Researcher: A phenylalanine on a strand of this target, a DUF1829 domain-containing protein, is surrounded by binder side chains. Our binder is an 88-residue helical miniprotein.

The target sequence is MKKTEIDTLIDSYFKWLKENTSSKIINDTWSEITTPYLDRHNDCLQIYAKKEGDKIILSDDGYIIDDLKTCGCYLDSPRRKEILNTTLRGFGVLLDDNQLIVKTLAENFPQKKHDLIQAMLAVNDLFYLSKPQVQNLFFDDVVAWFDKNDIRYVQKVKFSGKTGFDNMFDFSIPKSRKYSERLVQTITNPSKENSMNLVFKWIDTKDERPAESVLFAMLNDSEKAIASQVNEAFSNYGINVVPWSEKEKFVEKLAS

The starting binder is MKTAREEFEELFEKEIEEEEEEFEEEFDNGTPEDILMFAYERFLKALEELRDEGIKITEENQDEFKYIFMKYYFKFERRARRRKRRRR

Modelled complex:
Amino acid sequence: MKKTEIDTLIDSYFKWLKENTSSKIINDTWSEITTPYLDRHNDCLQIYAKKEGDKIILSDDGYIIDDLKTCGCYLDSPRRKEILNTTLRGFGVLLDDNQLIVKTLAENFPQKKHDLIQAMLAVNDLFYLSKPQVQNLFFDDVVAWFDKNDIRYVQKVKFSGKTGFDNMFDFSIPKSRKYSERLVQTITNPSKENSMNLVFKWIDTKDERPAESVLFAMLNDSEKAIASQVNEAFSNYGINVVPWSEKEKFVEKLAS
Amino acid sequence: MKTAREEFEELFEKEIEEEEEEFEEEFDNGTPEDILMFAYERFLKALEELRDEGIKITEENQDEFKYIFMKYYFKFERRARRRKRRRR
Repeated sequence: MKKTEIDTLIDSYFKWLKENTSSKIINDTWSEITTPYLDRHNDCLQIYAKKEGDKIILSDDGYIIDDLKTCGCYLDSPRRKEILNTTLRGFGVLLDDNQLIVKTLAENFPQKKHDLIQAMLAVNDLFYLSKPQVQNLFFDDVVAWFDKNDIRYVQKVKFSGKTGFDNMFDFSIPKSRKYSERLVQTITNPSKENSMNLVFKWIDTKDERPAESVLFAMLNDSEKAIASQVNEAFSNYGINVVPWSEKEKFVEKLAS
Repeated sequence: MKTAREEFEELFEKEIEEEEEEFEEEFDNGTPEDILMFAYERFLKALEELRDEGIKITEENQDEFKYIFMKYYFKFERRARRRKRRRR
């Protein structure tokens, strides 16, 4: 490949970048800049700019850290905070109130905007620091606990929803004299994302089941406390939370 | 030729775009139940339109459609949180 050919290709990339970067006035203080850079969801990254004296403040509005939290990646341990701070320092980016922030003079805006985008992508990639539990191990722990406590169940039940989808739940506990049908779903690594997936299954299934049917979410809290946004999601949609650390409180409800 | 996933996403996006201001108002002012039900009803409508085009829902593509639903739901939820923070 000739040097003139590669330089032409590079120029076409800059043209594409320009054509795929847009801005929008949000209010008297802030402007939104939409970039063609993609997060791990394939959504365009957005940053926000305001004037503060002679400087321009650039911020992600807390998007990257909020997105990690939504997906179950919490950066709140001392080790993870150190990794986060080291990453941000490498790009000259500040952390303030969960926001990734850069302060810049107008003459430095191109480089500082680039630095912020790089930092956002680098922090987004910290998702892979999530400490997964092996899915089969938690499910098997629940089965063993059910068997130990004489809880009767059927595994891997499927129900058609209003969508026509087949919605699978980990367990069904049949109706008894005291309690209605109790569906049970286990979640090894609770997050807002997988909680809302369960909520979707429930709203799609509920009206196709007997009116008194209820759903329990058994949440593995062995390594991490259940996030408030997980508890809120289930509370808002009438799903009964059973934290694994508190499972013994629910034996009577499940065994009967 | 469009896949079932691409066709569904276009139909669902169209449903959202036609009522985008109302959709954003639900995220700003509605109860959590109202918000999800509003989005879910648009999802059902897009699925009905997909079926009317003769496209079948299979075990494989239902997961893709659920992914699309969640993508747009969280997109609007994030936008609503940003609007609430900026109103102070």

Modeller: That residue is the target's Phe165. The binder's second and third helices also cover the target's Met196 and Phe200, and its arginine-rich end lies by the target's Asp43 and Asp61. All structures and outcomes here come from computation, not experiment.

Researcher: Each round modifies the best design so far. What does Arg82→Trp do, in the third helix, where arginine rests against the target's Tyr48?

Modeller: The prediction is about level, so arginine stays. Tryptophan keeps Tyr48 and adds the target's Ile26, Trp30 and Asp61. The contacts don't explain why this broader coverage earns nothing.

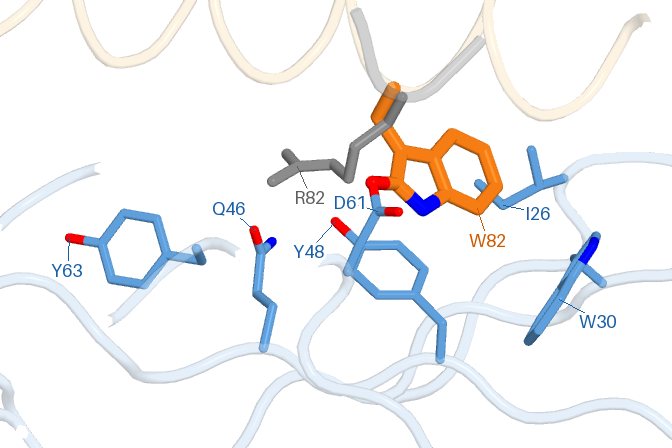
Arg82→Trp, with the old side chain gray, the new one orange, and target residues including Ile26, Trp30 and Tyr48 blue. These views use one predicted model apiece and draw its polar contacts as dashes; only those that persist from model to model count as bonds in the text.

Researcher: Nearby, the binder's Arg85 forms a salt bridge with the target's Asp61. What about Arg85→Val?

Modeller: The modelled interface holds steady, and the substitution is not kept. Valine makes no lasting target contact, suggesting that the bridge contributes little.

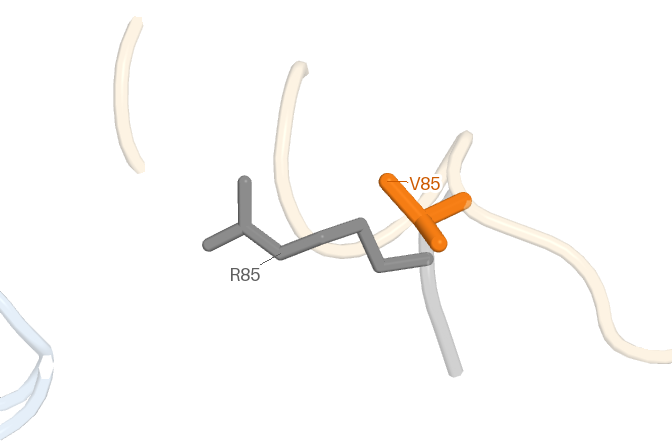
Arg85→Val, with the old binder laid onto the new pose and no target residue close enough to draw.

Researcher: And Arg85→Lys, replacing that same partner of Asp61?

Modeller: Again a tie in the prediction, so Arg85 remains. Lysine preserves the bridge and hydrogen-bonds to the backbone of the target's Asp61. This position seems permissive.

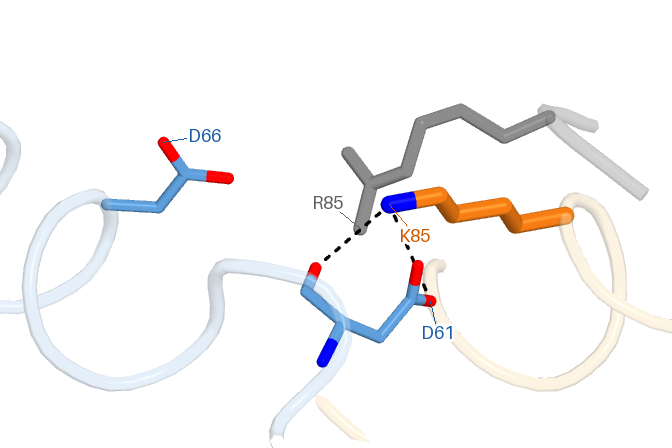
Arg85→Lys beside the target's Asp61 and Asp66.

Researcher: Next come Glu33→His and Phe65→Val. Glu33, in the second helix, touches the target's Asn236 and Tyr237; Phe65, in the third, touches its Phe165.

Modeller: The pair is predicted to destabilize the complex greatly and is dropped. Histidine retains only Tyr237, while valine still reaches Phe165. Valine may cover that ring too sparsely, but either substitution could be responsible.

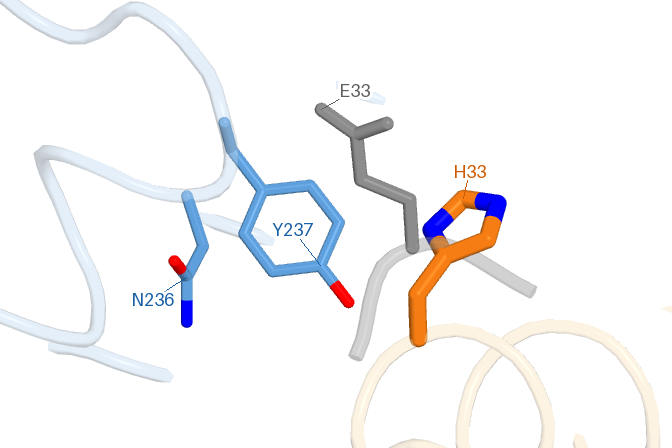
Glu33→His near the target's Asn236 and Tyr237.

Researcher: In the binder's loop, Glu59 pairs with the target's Lys158. How does Glu59→Asp fare?

Modeller: Predicted binding is essentially unchanged, and Glu59 stays. The shorter acid loses the salt bridge and sits near the like charge of the target's Asp166, so this pairing appears dispensable.

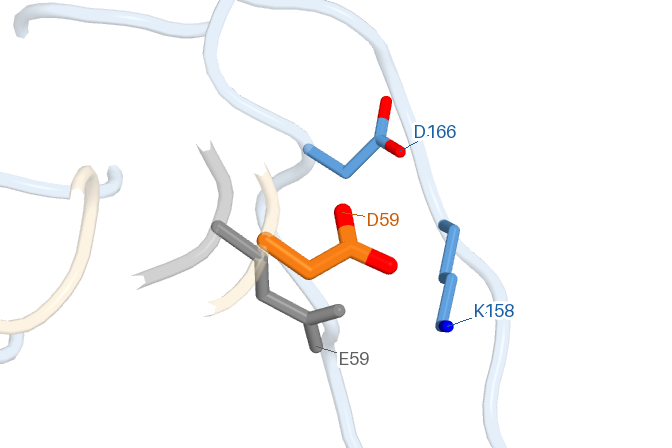
Glu59→Asp with the target's Lys158 and Asp166.

Researcher: What about Phe65→Ile alone, at that contact with the target's Phe165?

Modeller: It is equivalent by the score and not adopted. Isoleucine still meets Phe165, so a sizeable aliphatic side chain can apparently stand in for the ring.

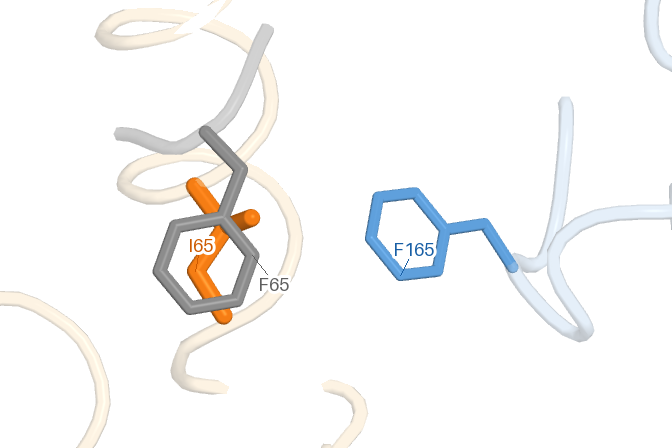
Phe65→Ile against the target's Phe165.

Researcher: Now Arg51→Gln with Phe65→Glu. Arg51, in the second helix, hydrogen-bonds to the backbone of the target's Thr163, and Phe65 lies against its Phe165.

Modeller: This design comes out far behind in the prediction and is discarded. Glutamine loses steady contact with the target, and glutamate puts a charge against Phe165. Either the missing bond or an acid in a nonpolar patch could be costly.

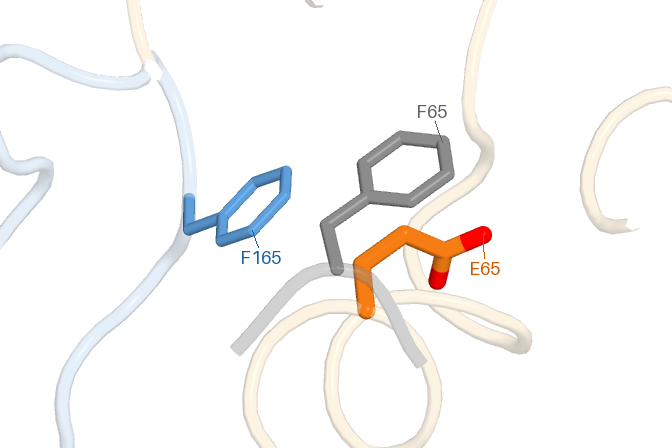
Phe65→Glu beside the target's Phe165.

Researcher: Then Phe69→Tyr and Met70→Leu, in the third helix. Both original residues touch the target's Phe200, and Met70 also meets its Met196 and Asn197.

Modeller: The computed result scarcely moves, so neither is retained. Tyrosine keeps Phe200; leucine gives it up but holds Met196 and Asn197. Similar size and largely nonpolar character probably make the pair tolerable.

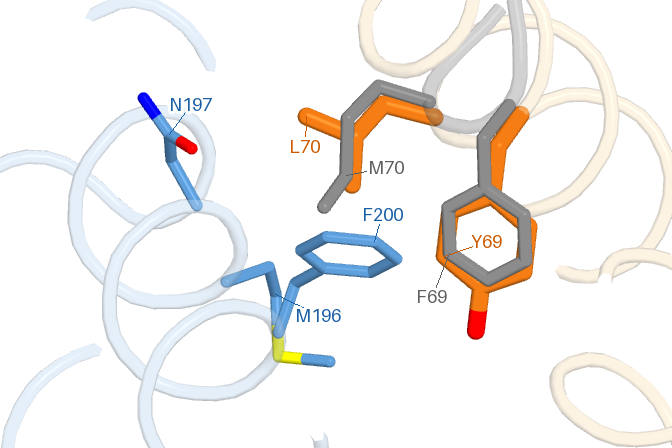
Met70→Leu and Phe69→Tyr by the target's Met196, Asn197 and Phe200.

Researcher: What of Gln62→Arg with Met70→Asn? Gln62, in the third helix, touches the target's Phe165 and hydrogen-bonds to its Asp166 backbone. Met70 spans its Met196, Asn197 and Phe200.

Modeller: That version is predicted to bind more weakly and is set aside. Arginine forms a salt bridge with Asp166, and asparagine keeps just a hydrogen bond to Asn197. The binder's Phe65 and Lys66 also leave Phe165, so lost packing may outweigh the polar gains.

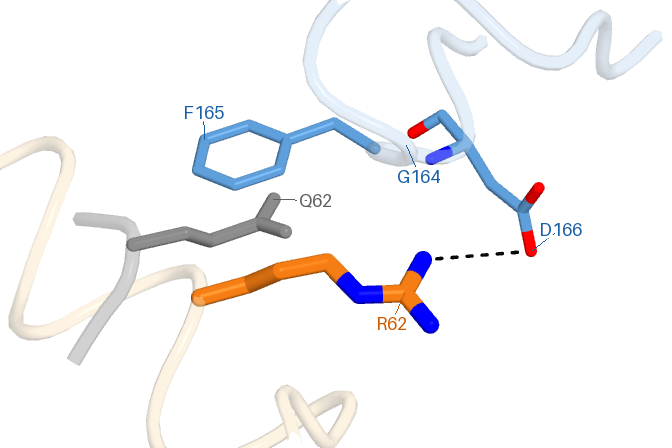
Gln62→Arg near the target's Gly164, Phe165 and Asp166.

Researcher: Consider Glu33→Val and Tyr67→His. Glu33 touches the target's Asn236 and Tyr237, while Tyr67, in the third helix, has no steady target partner.

Modeller: The modelled interface improves, making this the best design so far. The binder shifts: histidine hydrogen-bonds to the target's Asp43, valine has no steady contact, and the binder's Asp34 hydrogen-bonds to Tyr237. These new bonds may help, though neither substitution can be credited alone.

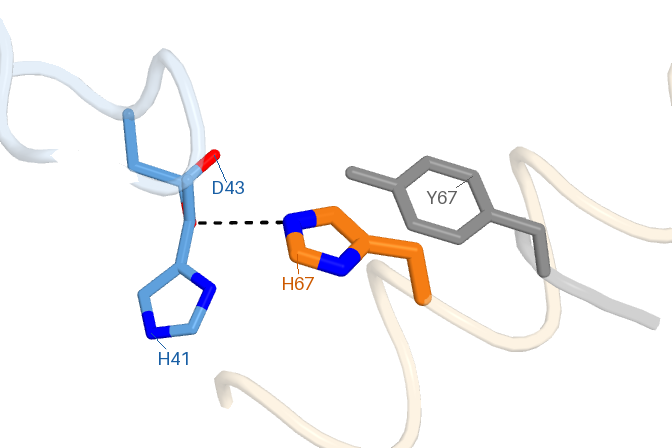
Tyr67→His with the target's His41 and Asp43.

Researcher: From there, Phe43→Trp and Arg82→Thr? The binder's Phe43, in the second helix, contacts the target's Thr163, Phe165 and Phe200. Arg82 now forms a salt bridge with the target's Asp61.

Modeller: The result is greatly inferior by the score, and both are dropped. In a shifted pose, tryptophan keeps the same partners, while threonine touches Tyr48 and hydrogen-bonds to Asp61. Crowding by the larger ring or shorter reach at position 82 could explain it.

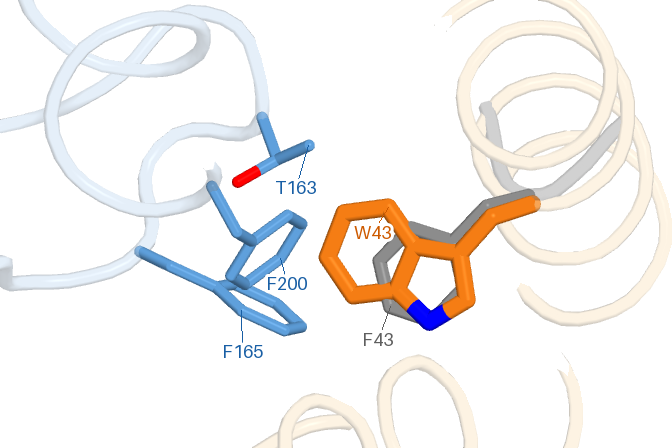
Phe43→Trp by the target's Thr163, Phe165 and Phe200, with the old binder laid onto the new pose.

Researcher: How about Ile57→Asn with Met70→Tyr? Ile57, in the binder's loop, touches the target's Phe165, and Met70 lies across its Met196, Asn197 and Phe200.

Modeller: The modelled interface deteriorates sharply, so neither stays. Asparagine offers Phe165 a polar neighbour, and tyrosine loses Met196. The binder moves, and its Arg51 releases the target's Thr163. Both hydrophobic patches may be suffering.

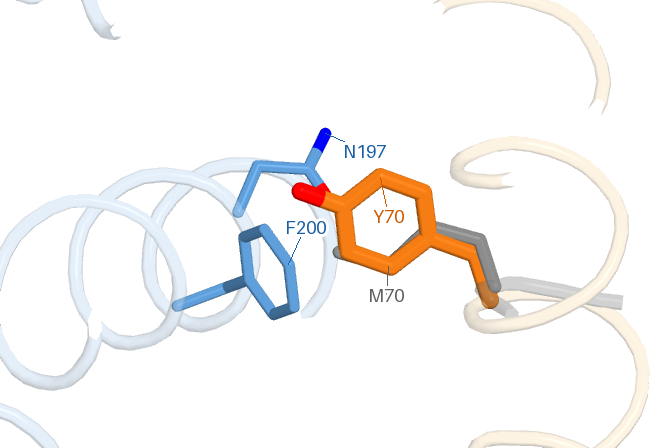
Met70→Tyr near the target's Asn197 and Phe200, with the old binder laid onto the new pose.

Researcher: And Met70→Tyr, at that same spot, with Glu77→Met? Glu77, in the third helix, forms a salt bridge with the target's Lys192.

Modeller: Predicted binding is much weaker, and the pair is rejected. Tyrosine hydrogen-bonds to Asn197 but again misses Met196. Methionine finds no steady partner, and the binder's Arg81 sits near the like-charged Lys192. A rigid ring may fit position 70 poorly, although it never appears alone.

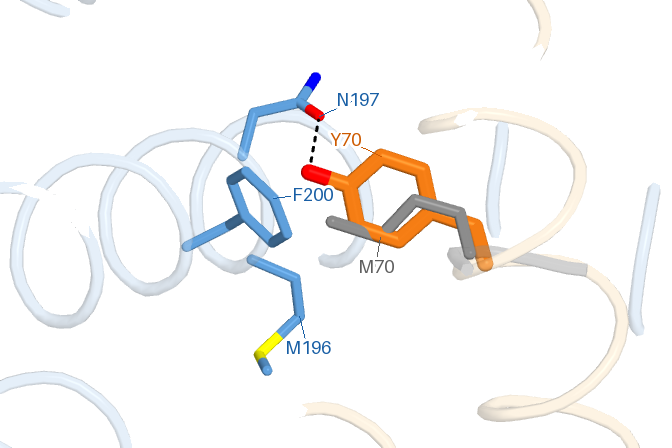
Met70→Tyr among the target's Met196, Asn197 and Phe200.

Researcher: What does Leu36→Asp do? This second-helix leucine nestles against the target's Met196, Ile203 and Tyr237.

Modeller: It is predicted to bind more tightly and becomes the best design so far. Aspartate touches Phe200 and hydrogen-bonds to Tyr237, taking over from the binder's Asp34. The pose shifts, bringing the binder's Val33 onto Tyr237 and its Tyr73 onto Phe200. The tyrosine hydroxyl suits a carboxylate, but the reseating may matter as much.

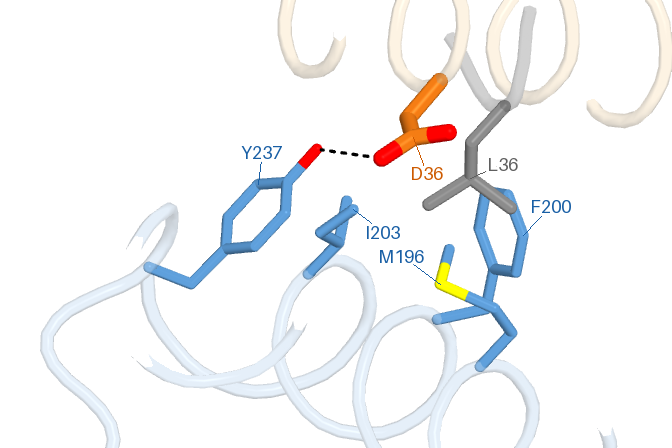
Leu36→Asp with the target's Met196, Phe200, Ile203 and Tyr237, the old binder laid onto the new pose.

Researcher: On that design, Tyr73→Asn and Arg82→Val? Tyr73, in the third helix, covers the target's Met196 and Phe200. Arg82 now hydrogen-bonds to the target's Gln46 and leans on its Tyr63.

Modeller: They fall far behind in the prediction and are not kept. Asparagine only grazes Met196, valine lacks steady contact, and the binder shifts, its Asp36 losing the bond to Tyr237. Both replacements may simply be too short.

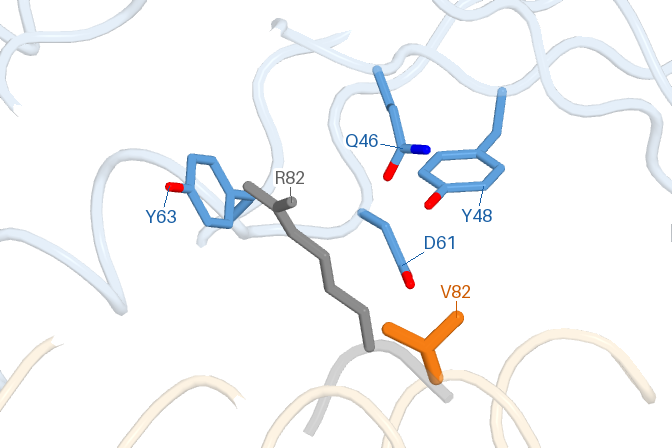
Arg82→Val near the target's Gln46, Tyr48, Asp61 and Tyr63.

Researcher: What about Tyr73→Leu with Phe74→Tyr? Tyr73 covers the target's Met196 and Phe200, and neighbouring Phe74 fits among its Thr70, Lys192, Glu193 and Met196.

Modeller: These are predicted to destabilize the complex, so both originals remain. The pose changes, leucine merely brushes Met196, and the new tyrosine keeps only Thr70 and Met196. Position 73 may need its ring, though the added hydroxyl at 74 could also interfere.

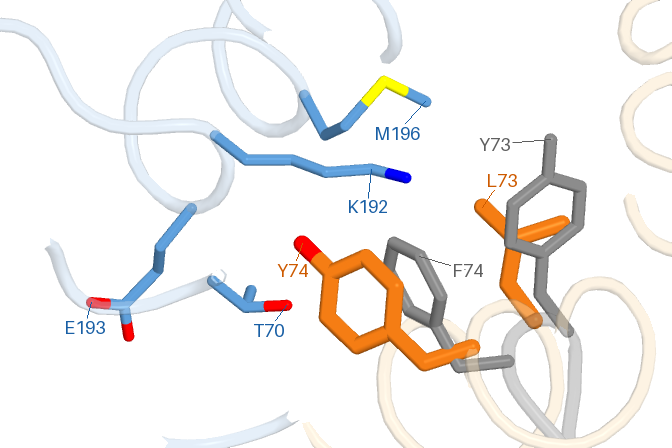
Phe74→Tyr and Tyr73→Leu by the target's Thr70, Lys192, Glu193 and Met196, with the old binder laid onto the new pose.

Researcher: And Leu47→Ile with Met70→Gln? Leu47, in the second helix, touches the target's Thr163 and Phe165; Met70 still spans its Met196, Asn197 and Phe200.

Modeller: The score finds little difference, and neither is carried forward. Isoleucine keeps leucine's partners. Glutamine contacts only Asn197, with a hydrogen bond that perhaps offsets the lost packing.

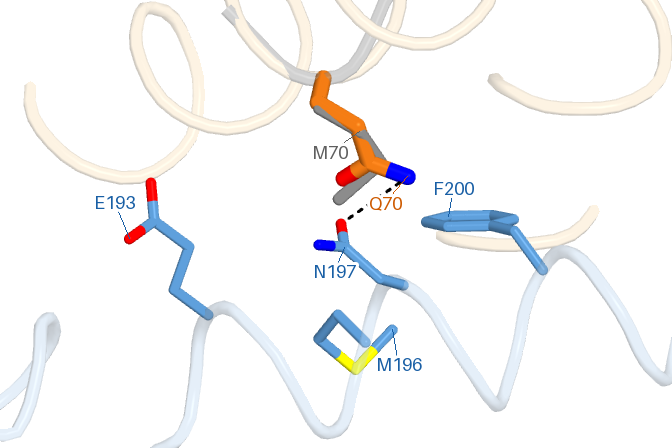
Met70→Gln with the target's Glu193, Met196, Asn197 and Phe200.

Researcher: Which design is best overall?

Modeller: The one carrying Glu33→Val, Leu36→Asp and Tyr67→His. It is predicted to bind more tightly than the start, with a confidently modelled interface, although its His67 no longer shows a steady target contact.

Its sequence is MKTAREEFEELFEKEIEEEEEEFEEEFDNGTPVDIDMFAYERFLKALEELRDEGIKITEENQDEFKHIFMKYYFKFERRARRRKRRRR

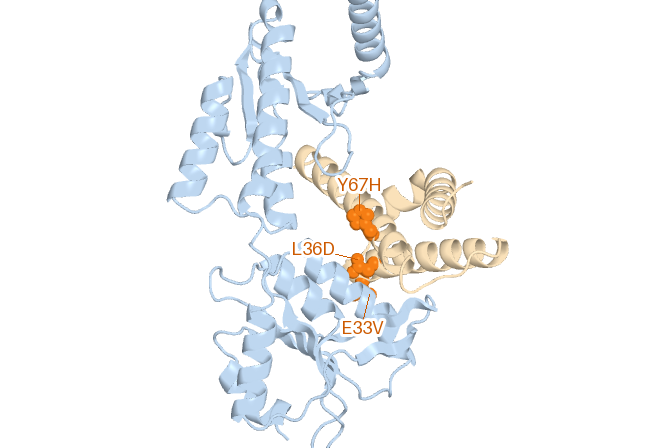
The final complex, target pale blue and binder pale orange, with side chains that differ from the start as orange spheres.

Researcher: So what does this target want from a binder?

Modeller: The predictions favor nonpolar cover for the target's Phe165, from the binder's Phe43, Leu47, Ile57 and phenylalanine or isoleucine at 65. Over the target's Met196 and Phe200, they favor aromatic rings at binder positions 69, 73 and 74, with methionine, leucine or glutamine at 70. The clearest single gain is the binder's Asp36, bonded to the target's Tyr237.

The best design also keeps hydrogen bonds from its Tyr40 to the target's Asp204 and from its Arg51 to the target's Thr163 backbone, while its terminal arginines meet the target's Glu32, Asp43 and Asp66. Binder positions 59 and 85 look forgiving.

The predictions lean against tryptophan at binder position 43, polar residues at 57 or 65, tyrosine at 70, and smaller side chains at 73 or 82. Those warnings all come from paired substitutions, so individual blame remains uncertain.